Target sequence: MGAWDIGSFDNDEALDWVFELEKVDDFSILENAFETVIDQKGDSPDATDCSIALCAAEVVASLLDNPASDVPDEVLEWIEDKPEPSTALIKIALKAIKVILDDSELKDLWLETDEYQDWVDNVNTLIENLTEE

Starting binder sequence: SNESMSKEAAKRVVFFLLYLRANGKQKDANKIIAKKSEGMLQSMINAAEEELARVEATGDTSPRTEAYKKLIKILAVILKRAKRRKRAAAQ

Modelled complex:
Amino acid sequence: MGAWDIGSFDNDEALDWVFELEKVDDFSILENAFETVIDQKGDSPDATDCSIALCAAEVVASLLDNPASDVPDEVLEWIEDKPEPSTALIKIALKAIKVILDDSELKDLWLETDEYQDWVDNVNTLIENLTEE
Amino acid sequence: SNESMSKEAAKRVVFFLLYLRANGKQKDANKIIAKKSEGMLQSMINAAEEELARVEATGDTSPRTEAYKKLIKILAVILKRAKRRKRAAAQ
């Protein structure tokens, strides 16, 4: 079970990863989260890695001034002094999200619920927040 | 521009943003915030802080006070980042 609620930050895996985010100053932790999912393309990326990549994508959206409603205060504090994300970072985030939506353990878990469409809608909102200025 | 807004106008925008966020319309809230100048953002922060203080003075500990605190945090971070971008562009 990767998520307790629809929001990308609404699970224990997200909260644990945010504690690790607080320890670094650059975007390498974000890039690693995306690459971990992309490297599993075609092999059904596991739910933990997918949940972390969605959190990392929400951090990128927050760097673009498009935070999710439930963005943790810790993420807001972390982004305060960070530069704008590069086009390359945004593209890899979108690539990771596409992999998750196409075929992943996280998608499969949500398909077993009556909230699958709500989850997809939230991920689509995240995509919009990454592509709209 | 450094345009600001009146205290009452800032308060109305803050109330509307709280409404949007409470109703799951965070994308619309973000769009409104993106159109505000640094002066307008400061006016909105000041208005939200004043309203939070008023609500807290009544002893209210409901989700309403947490909603004000979160909105103030979001506005403050966005304003600080906007100031950083302006400073960097001037170099």

The target is a DUF4259 domain-containing protein from the Terrabacteria group. The site runs from target L63 to E84, through helices and loops, and includes a separate stretch from E128 to E133. Acidic side chains surround hydrophobic ones such as L63, V71, L76 and I79. The binder, a helical protein of 91 residues, faces this surface mainly with its second and fourth helices.

All structures and binding outcomes here come from computation, and none has been measured. Each variant is built on and compared with the working design, the best so far, which is initially the starting binder. Mutations are always in the binder.

What happens with Q26E in helix 2, together with R81F and R84S in helix 4?

Result: The variant is predicted to bind far worse, and the model cannot place it reliably on the target. Binder Q26 rested against target S69, and binder R84 hydrogen-bonded to the backbone of target D81. Binder R81 hydrogen-bonded to the backbone of target L63, I79 and K82 and formed salt bridges with D65 and E84. Removing positive charge and adding negative charge probably suits this acidic site poorly, though no single mutation can be blamed.

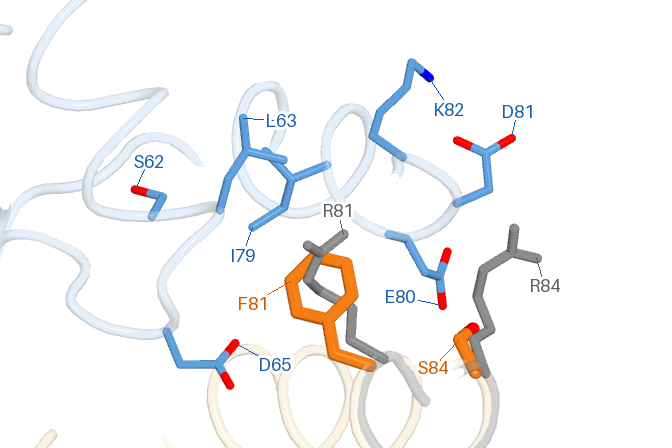
R81F and R84S overlaid on the earlier pose near target L63, D65, I79 and D81, with old side chains gray, new ones orange and target residues blue. Here and below, any dashes link polar atoms that lie close in one sampled model; only those that persist from model to model count as bonds in the text.

How does R81Y fare by itself?

Result: Predicted affinity is much lower, and no dependable binding arrangement emerges. Arginine's guanidinium group can donate hydrogen bonds to several backbone carbonyls while attracting nearby carboxylates. Tyrosine offers one hydroxyl and no positive charge, so it probably cannot replace that network.

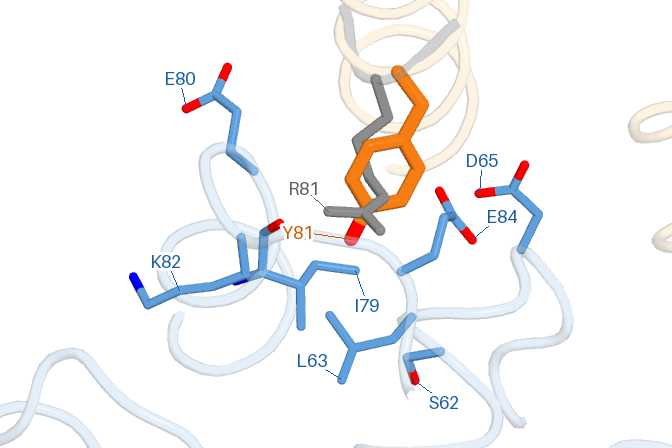
R81Y overlaid on the earlier pose near target L63, D65, I79, K82 and E84.

What do K73A and R85K, both in helix 4, do?

Result: The pair is predicted to weaken binding greatly, leaving the complex uncertain. Binder K73 lay against target D73 and L76 and paired with E77, while binder R85 formed salt bridges with target D65 and E84. Alanine gives up both reach and charge, and lysine keeps the charge with fewer ways to hydrogen-bond. Either change could be responsible.

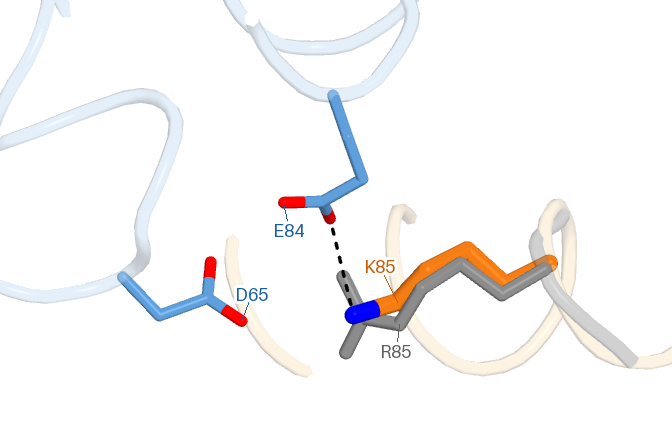
R85K beside target D65 and E84.

What follows from combining K27Y in helix 2 with K73E in helix 4?

Result: Predicted affinity is far lower, with no trustworthy placement of the binder. Binder K27 had formed salt bridges with target E128 and E132, which tyrosine cannot do. Glutamate at binder position 73 would face target D73 and E77, plausibly turning attraction into repulsion. The two effects cannot be separated here.

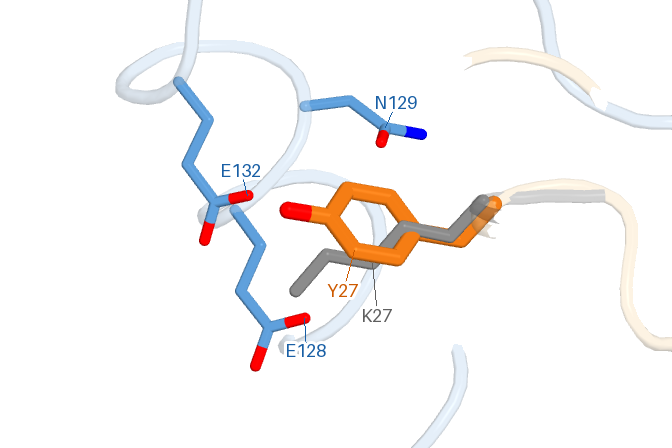
K27Y overlaid on the earlier pose near target E128, N129 and E132.

How does the binder respond to R21I in helix 1 and D28E in helix 2?

Result: It is predicted to bind far better, and this variant becomes the working design. Binder R21 had hydrogen-bonded to the backbone of target S69, whereas I21 makes no lasting contact with the target. Neither aspartate nor glutamate at position 28 makes one either. The contacts do not explain the gain. Glutamate generally favors helices more than aspartate, so an effect on the binder's own fold is possible, but neither mutation is isolated.

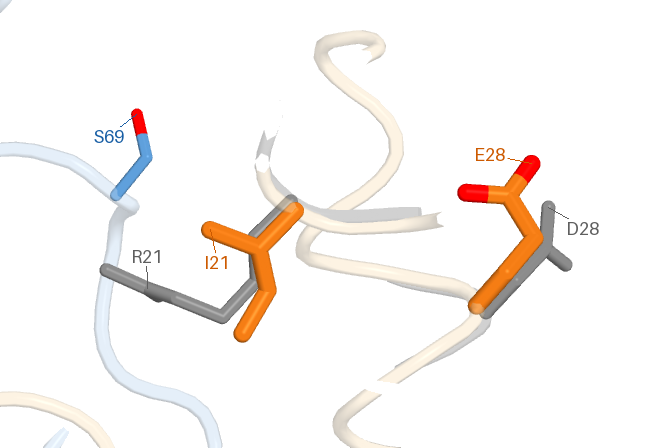
R21I and D28E, shown with target S69.

What is the effect of Q26F in helix 2 with K70E in helix 4?

Result: These mutations are predicted to weaken binding sharply, and the model settles on no reliable complex. In the working design, binder Q26 lies against target A68 and S69. Binder K70 hydrogen-bonds to the backbone of target V71 and pairs with D73. Glutamate would put like charges together there, and phenylalanine might crowd the target loop.

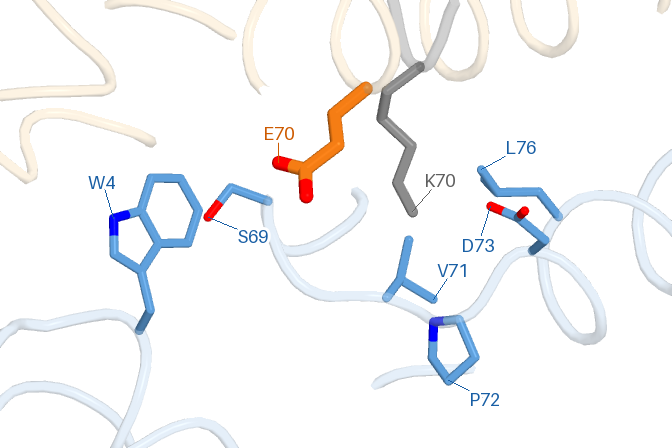
K70E near target S69, V71, D73 and L76.

What if K27N and N30S in helix 2 accompany I78Y in helix 4?

Result: The variant is predicted to bind much worse, and its position on the target is unresolved. Binder K27 reached target E128 and E132, binder N30 touched target N66 and hydrogen-bonded to the backbone of P67, and binder I78 sat against target D65. The shorter side chains may fall short of their partners, while tyrosine may be too bulky.

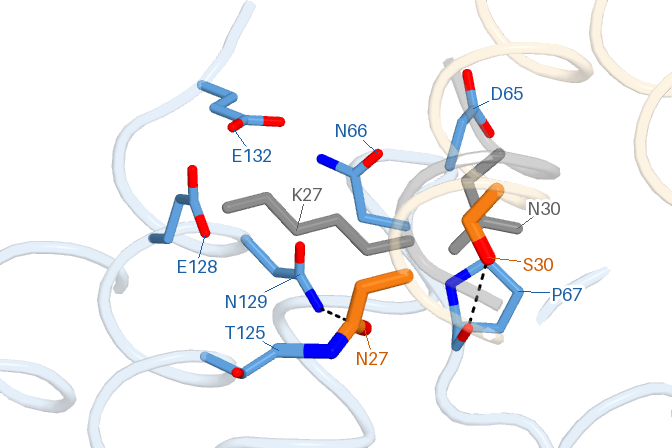
K27N and N30S near target N66, P67, E128 and E132.

How do N23Q, Q26M and A47V, in helices 1, 2 and 3 respectively, perform together?

Result: Predicted affinity is lower. Binder M26 keeps glutamine's contacts with target A68 and S69 and adds P67, a reasonable partner for a nonpolar side chain. Binder positions 23 and 47 have no persistent target contact before or after. The contacts leave the decline unexplained, and they show that touching more of the target need not improve a prediction.

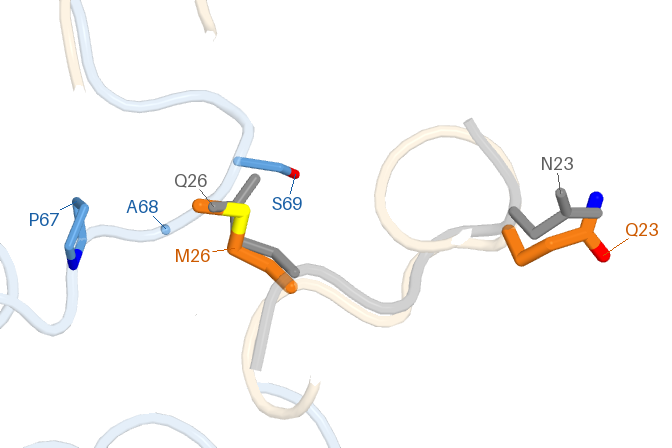
Q26M and N23Q, shown with target P67, A68 and S69.

What does L79A in helix 4 change?

Result: Predicted affinity is about the same, and the mutation is not kept. Neither leucine nor alanine here engages the target consistently. Elsewhere, binder V77 gains contact with target E80, and binder K27 stops packing against target E128. The larger side chain at binder position 79 appears dispensable for the interface.

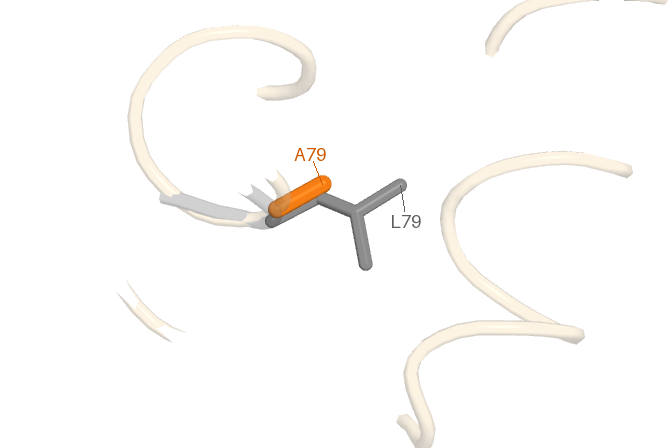
L79A, with no target residue close enough to be drawn.

What comes of the conservative pair I78L and R81K in helix 4?

Result: The pair is predicted to bind far worse, with no convincing model of the complex. Leucine changes the branching of the binder side chain that lay against target D65. Lysine retains R81's charge, but its single amino group may not span the backbone of target L63, I79 and K82. This suggests that charge alone is insufficient, although I78L could also contribute.

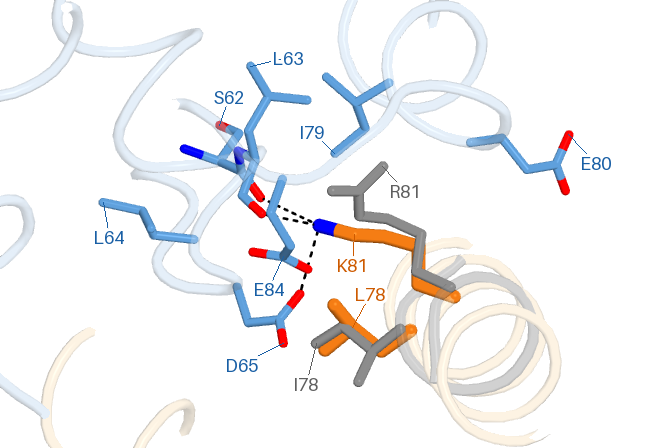
R81K and I78L near target L63, D65, I79 and E84.

How does A34D in helix 2 affect the design?

Result: It is predicted to weaken binding severely, and the binder no longer has a well-defined placement. Binder A34 had no regular target contact, so lost contacts cannot explain this. Aspartate may be repelled by nearby target E133, or it may destabilize the binder's helix.

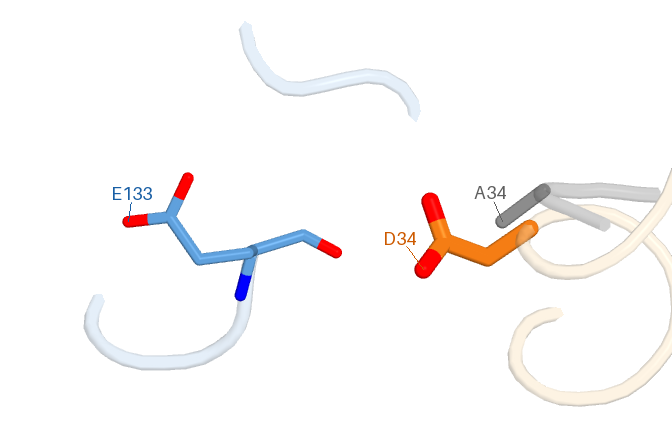
A34D near target E133.

What happens when K31R in helix 2 joins R81V and R84I in helix 4?

Result: Predicted affinity is much lower, and the bound arrangement is uncertain. Binder K31 formed a salt bridge with target E132, which arginine could in principle preserve. Valine and isoleucine side chains cannot reproduce the hydrogen bonds that binder R81 and R84 made to the target backbone. Losing R81 is a likely cause, given R81Y, but it is not isolated here.

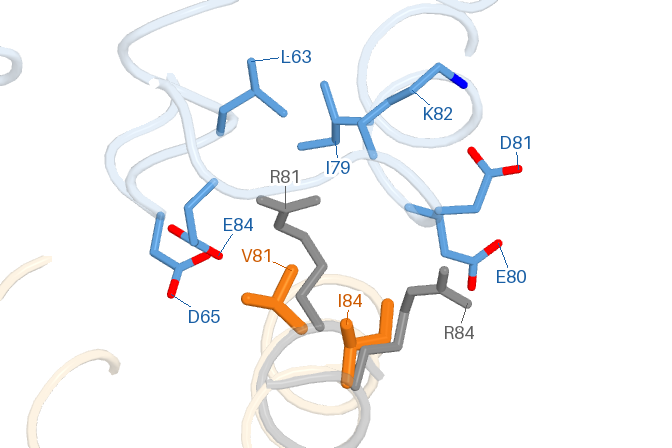
R81V and R84I overlaid on the earlier pose near target L63, D65, I79 and D81.

What is the outcome of N23Q in helix 1 with L71R and R84K in helix 4?

Result: This combination is predicted to bind better and becomes the working design. Binder R84 had lain against target D81 and hydrogen-bonded to its backbone. K84 instead forms a salt bridge with target D81 and a hydrogen bond to the backbone of E80. Binder positions 23 and 71 remain without stable target contacts.

Helix 2 also changes its contacts. Binder N30 gains hydrogen bonds to target N66 and the backbone of D65. Binder K27 trades its packing and salt bridge with target E128 for a bond to that residue's backbone, and binder Q26 leaves target S69. These shifts, or R71's added positive charge, may help, but the credit belongs to the set.

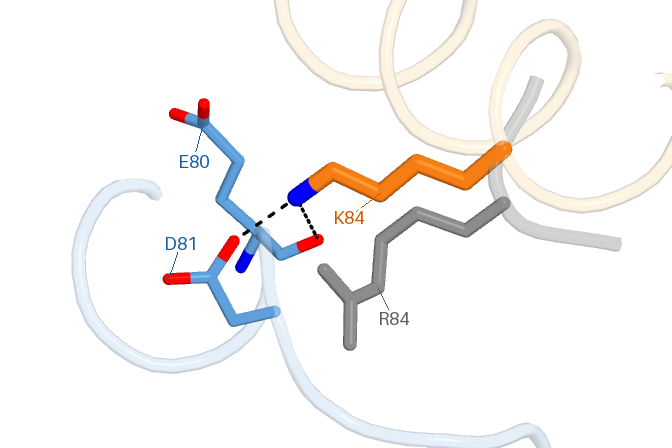
R84K beside target E80 and D81.

How do K27M in helix 2 and K70Y in helix 4 fare?

Result: They are predicted to weaken binding greatly, and the model finds no reliable fit. Binder K27 had touched target N66 and E133 and hydrogen-bonded to the backbone of E128 and T131. Methionine has a similar length but no amino group to donate those bonds. Tyrosine removes the charge with which binder K70 paired with target D73. Both losses may matter.

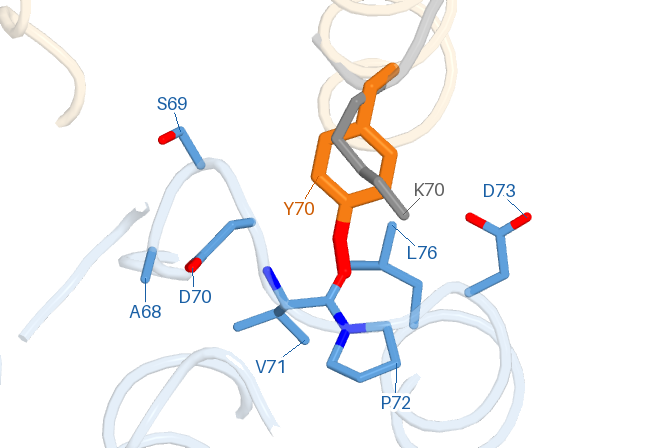
K70Y near target S69, V71, D73 and L76.

What does K36Y, in a binder loop, do?

Result: Predicted affinity is higher, so the mutation joins the working design. Neither side chain maintains contact with the target, leaving the gain without a direct explanation. Tyrosine might help the loop support the neighboring helices.

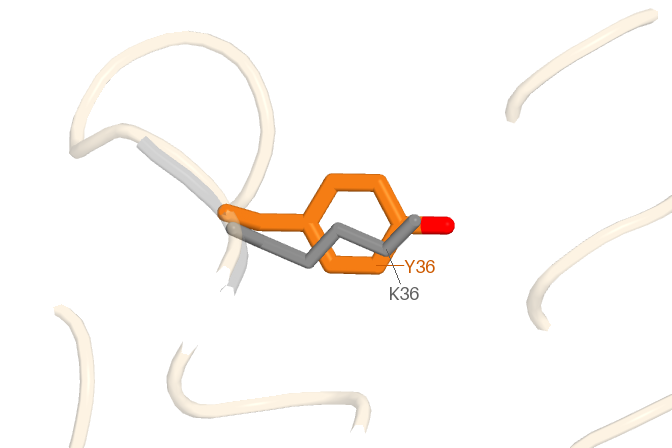
K36Y, with no target residue within drawing range.

How does R81L in helix 4 perform alone?

Result: The variant is predicted to bind far worse. Leucine still touches target E80 but loses arginine's packing against L63, its salt bridge with D65 and its hydrogen bonds to the backbone of L63, I79 and K82. Binder K84 and R85 pick up bonds to the backbone of target K82 and L63, respectively, apparently without compensating. As with R81Y, the likely cost is the loss of arginine's polar network.

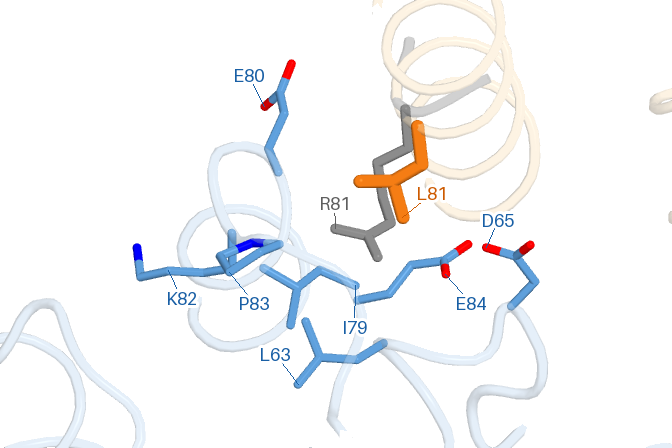
R81L near target L63, D65, I79, E80 and K82.

How does K70Y in helix 4 perform alone?

Result: Predicted affinity is far lower. Binder Y70 retains the packing and backbone hydrogen bond with target V71 and adds contacts with S69 and L76, but the salt bridge with D73 disappears. Binder K73 also stops packing against target D73, and binder I74 against target V71. Positive charge at position 70 seems more valuable than extra surface contact, which also fits the earlier variants containing K70E and K70Y.

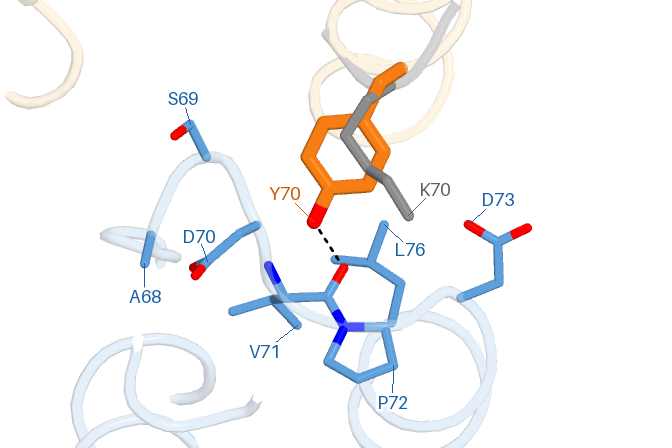
K70Y beside target S69, V71, D73 and L76.

The best design overall carries R21I, N23Q, D28E, K36Y, L71R and R84K. It is predicted to bind far better than the starting binder, and its interface is modelled with confidence.

Final binder sequence: SNESMSKEAAKRVVFFLLYLIAQGKQKEANKIIAKYSEGMLQSMINAAEEELARVEATGDTSPRTEAYKKRIKILAVILKRAKKRKRAAAQ

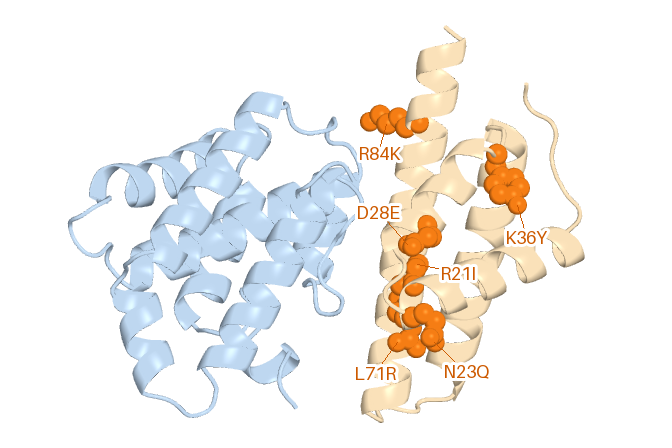
The final complex, with the target pale blue, the binder pale orange and side chains that differ from the start as orange spheres.

The predictions favor a binder that meets this acidic target with well-placed positive side chains. The clearest preferences are arginine at binder position 81, bonding to the backbone of target L63, I79 and K82 and pairing with D65, and lysine at binder position 70, engaging target V71 and D73. Binder K73 and R85 add salt bridges with target D73 and with D65 and E84, respectively. In helix 2, binder K27 bonds to the backbone of target E128 and T131, and binder N30 to target D65 and N66. These four binder positions were changed only in combinations, so their individual importance is less certain.

Binder I74 and V77 supply compact hydrophobic packing over target P67, V71, L76 and I79, while binder I78 and K80 rest against target D65 and E80. The predictions argue against aromatic or aliphatic replacements for R81, tyrosine at position 70, and new acidic residues facing the site, including at position 34. They favor preserving this interface while exploring positions outside it, since every improved variant changed at least one residue with no steady hold on the target.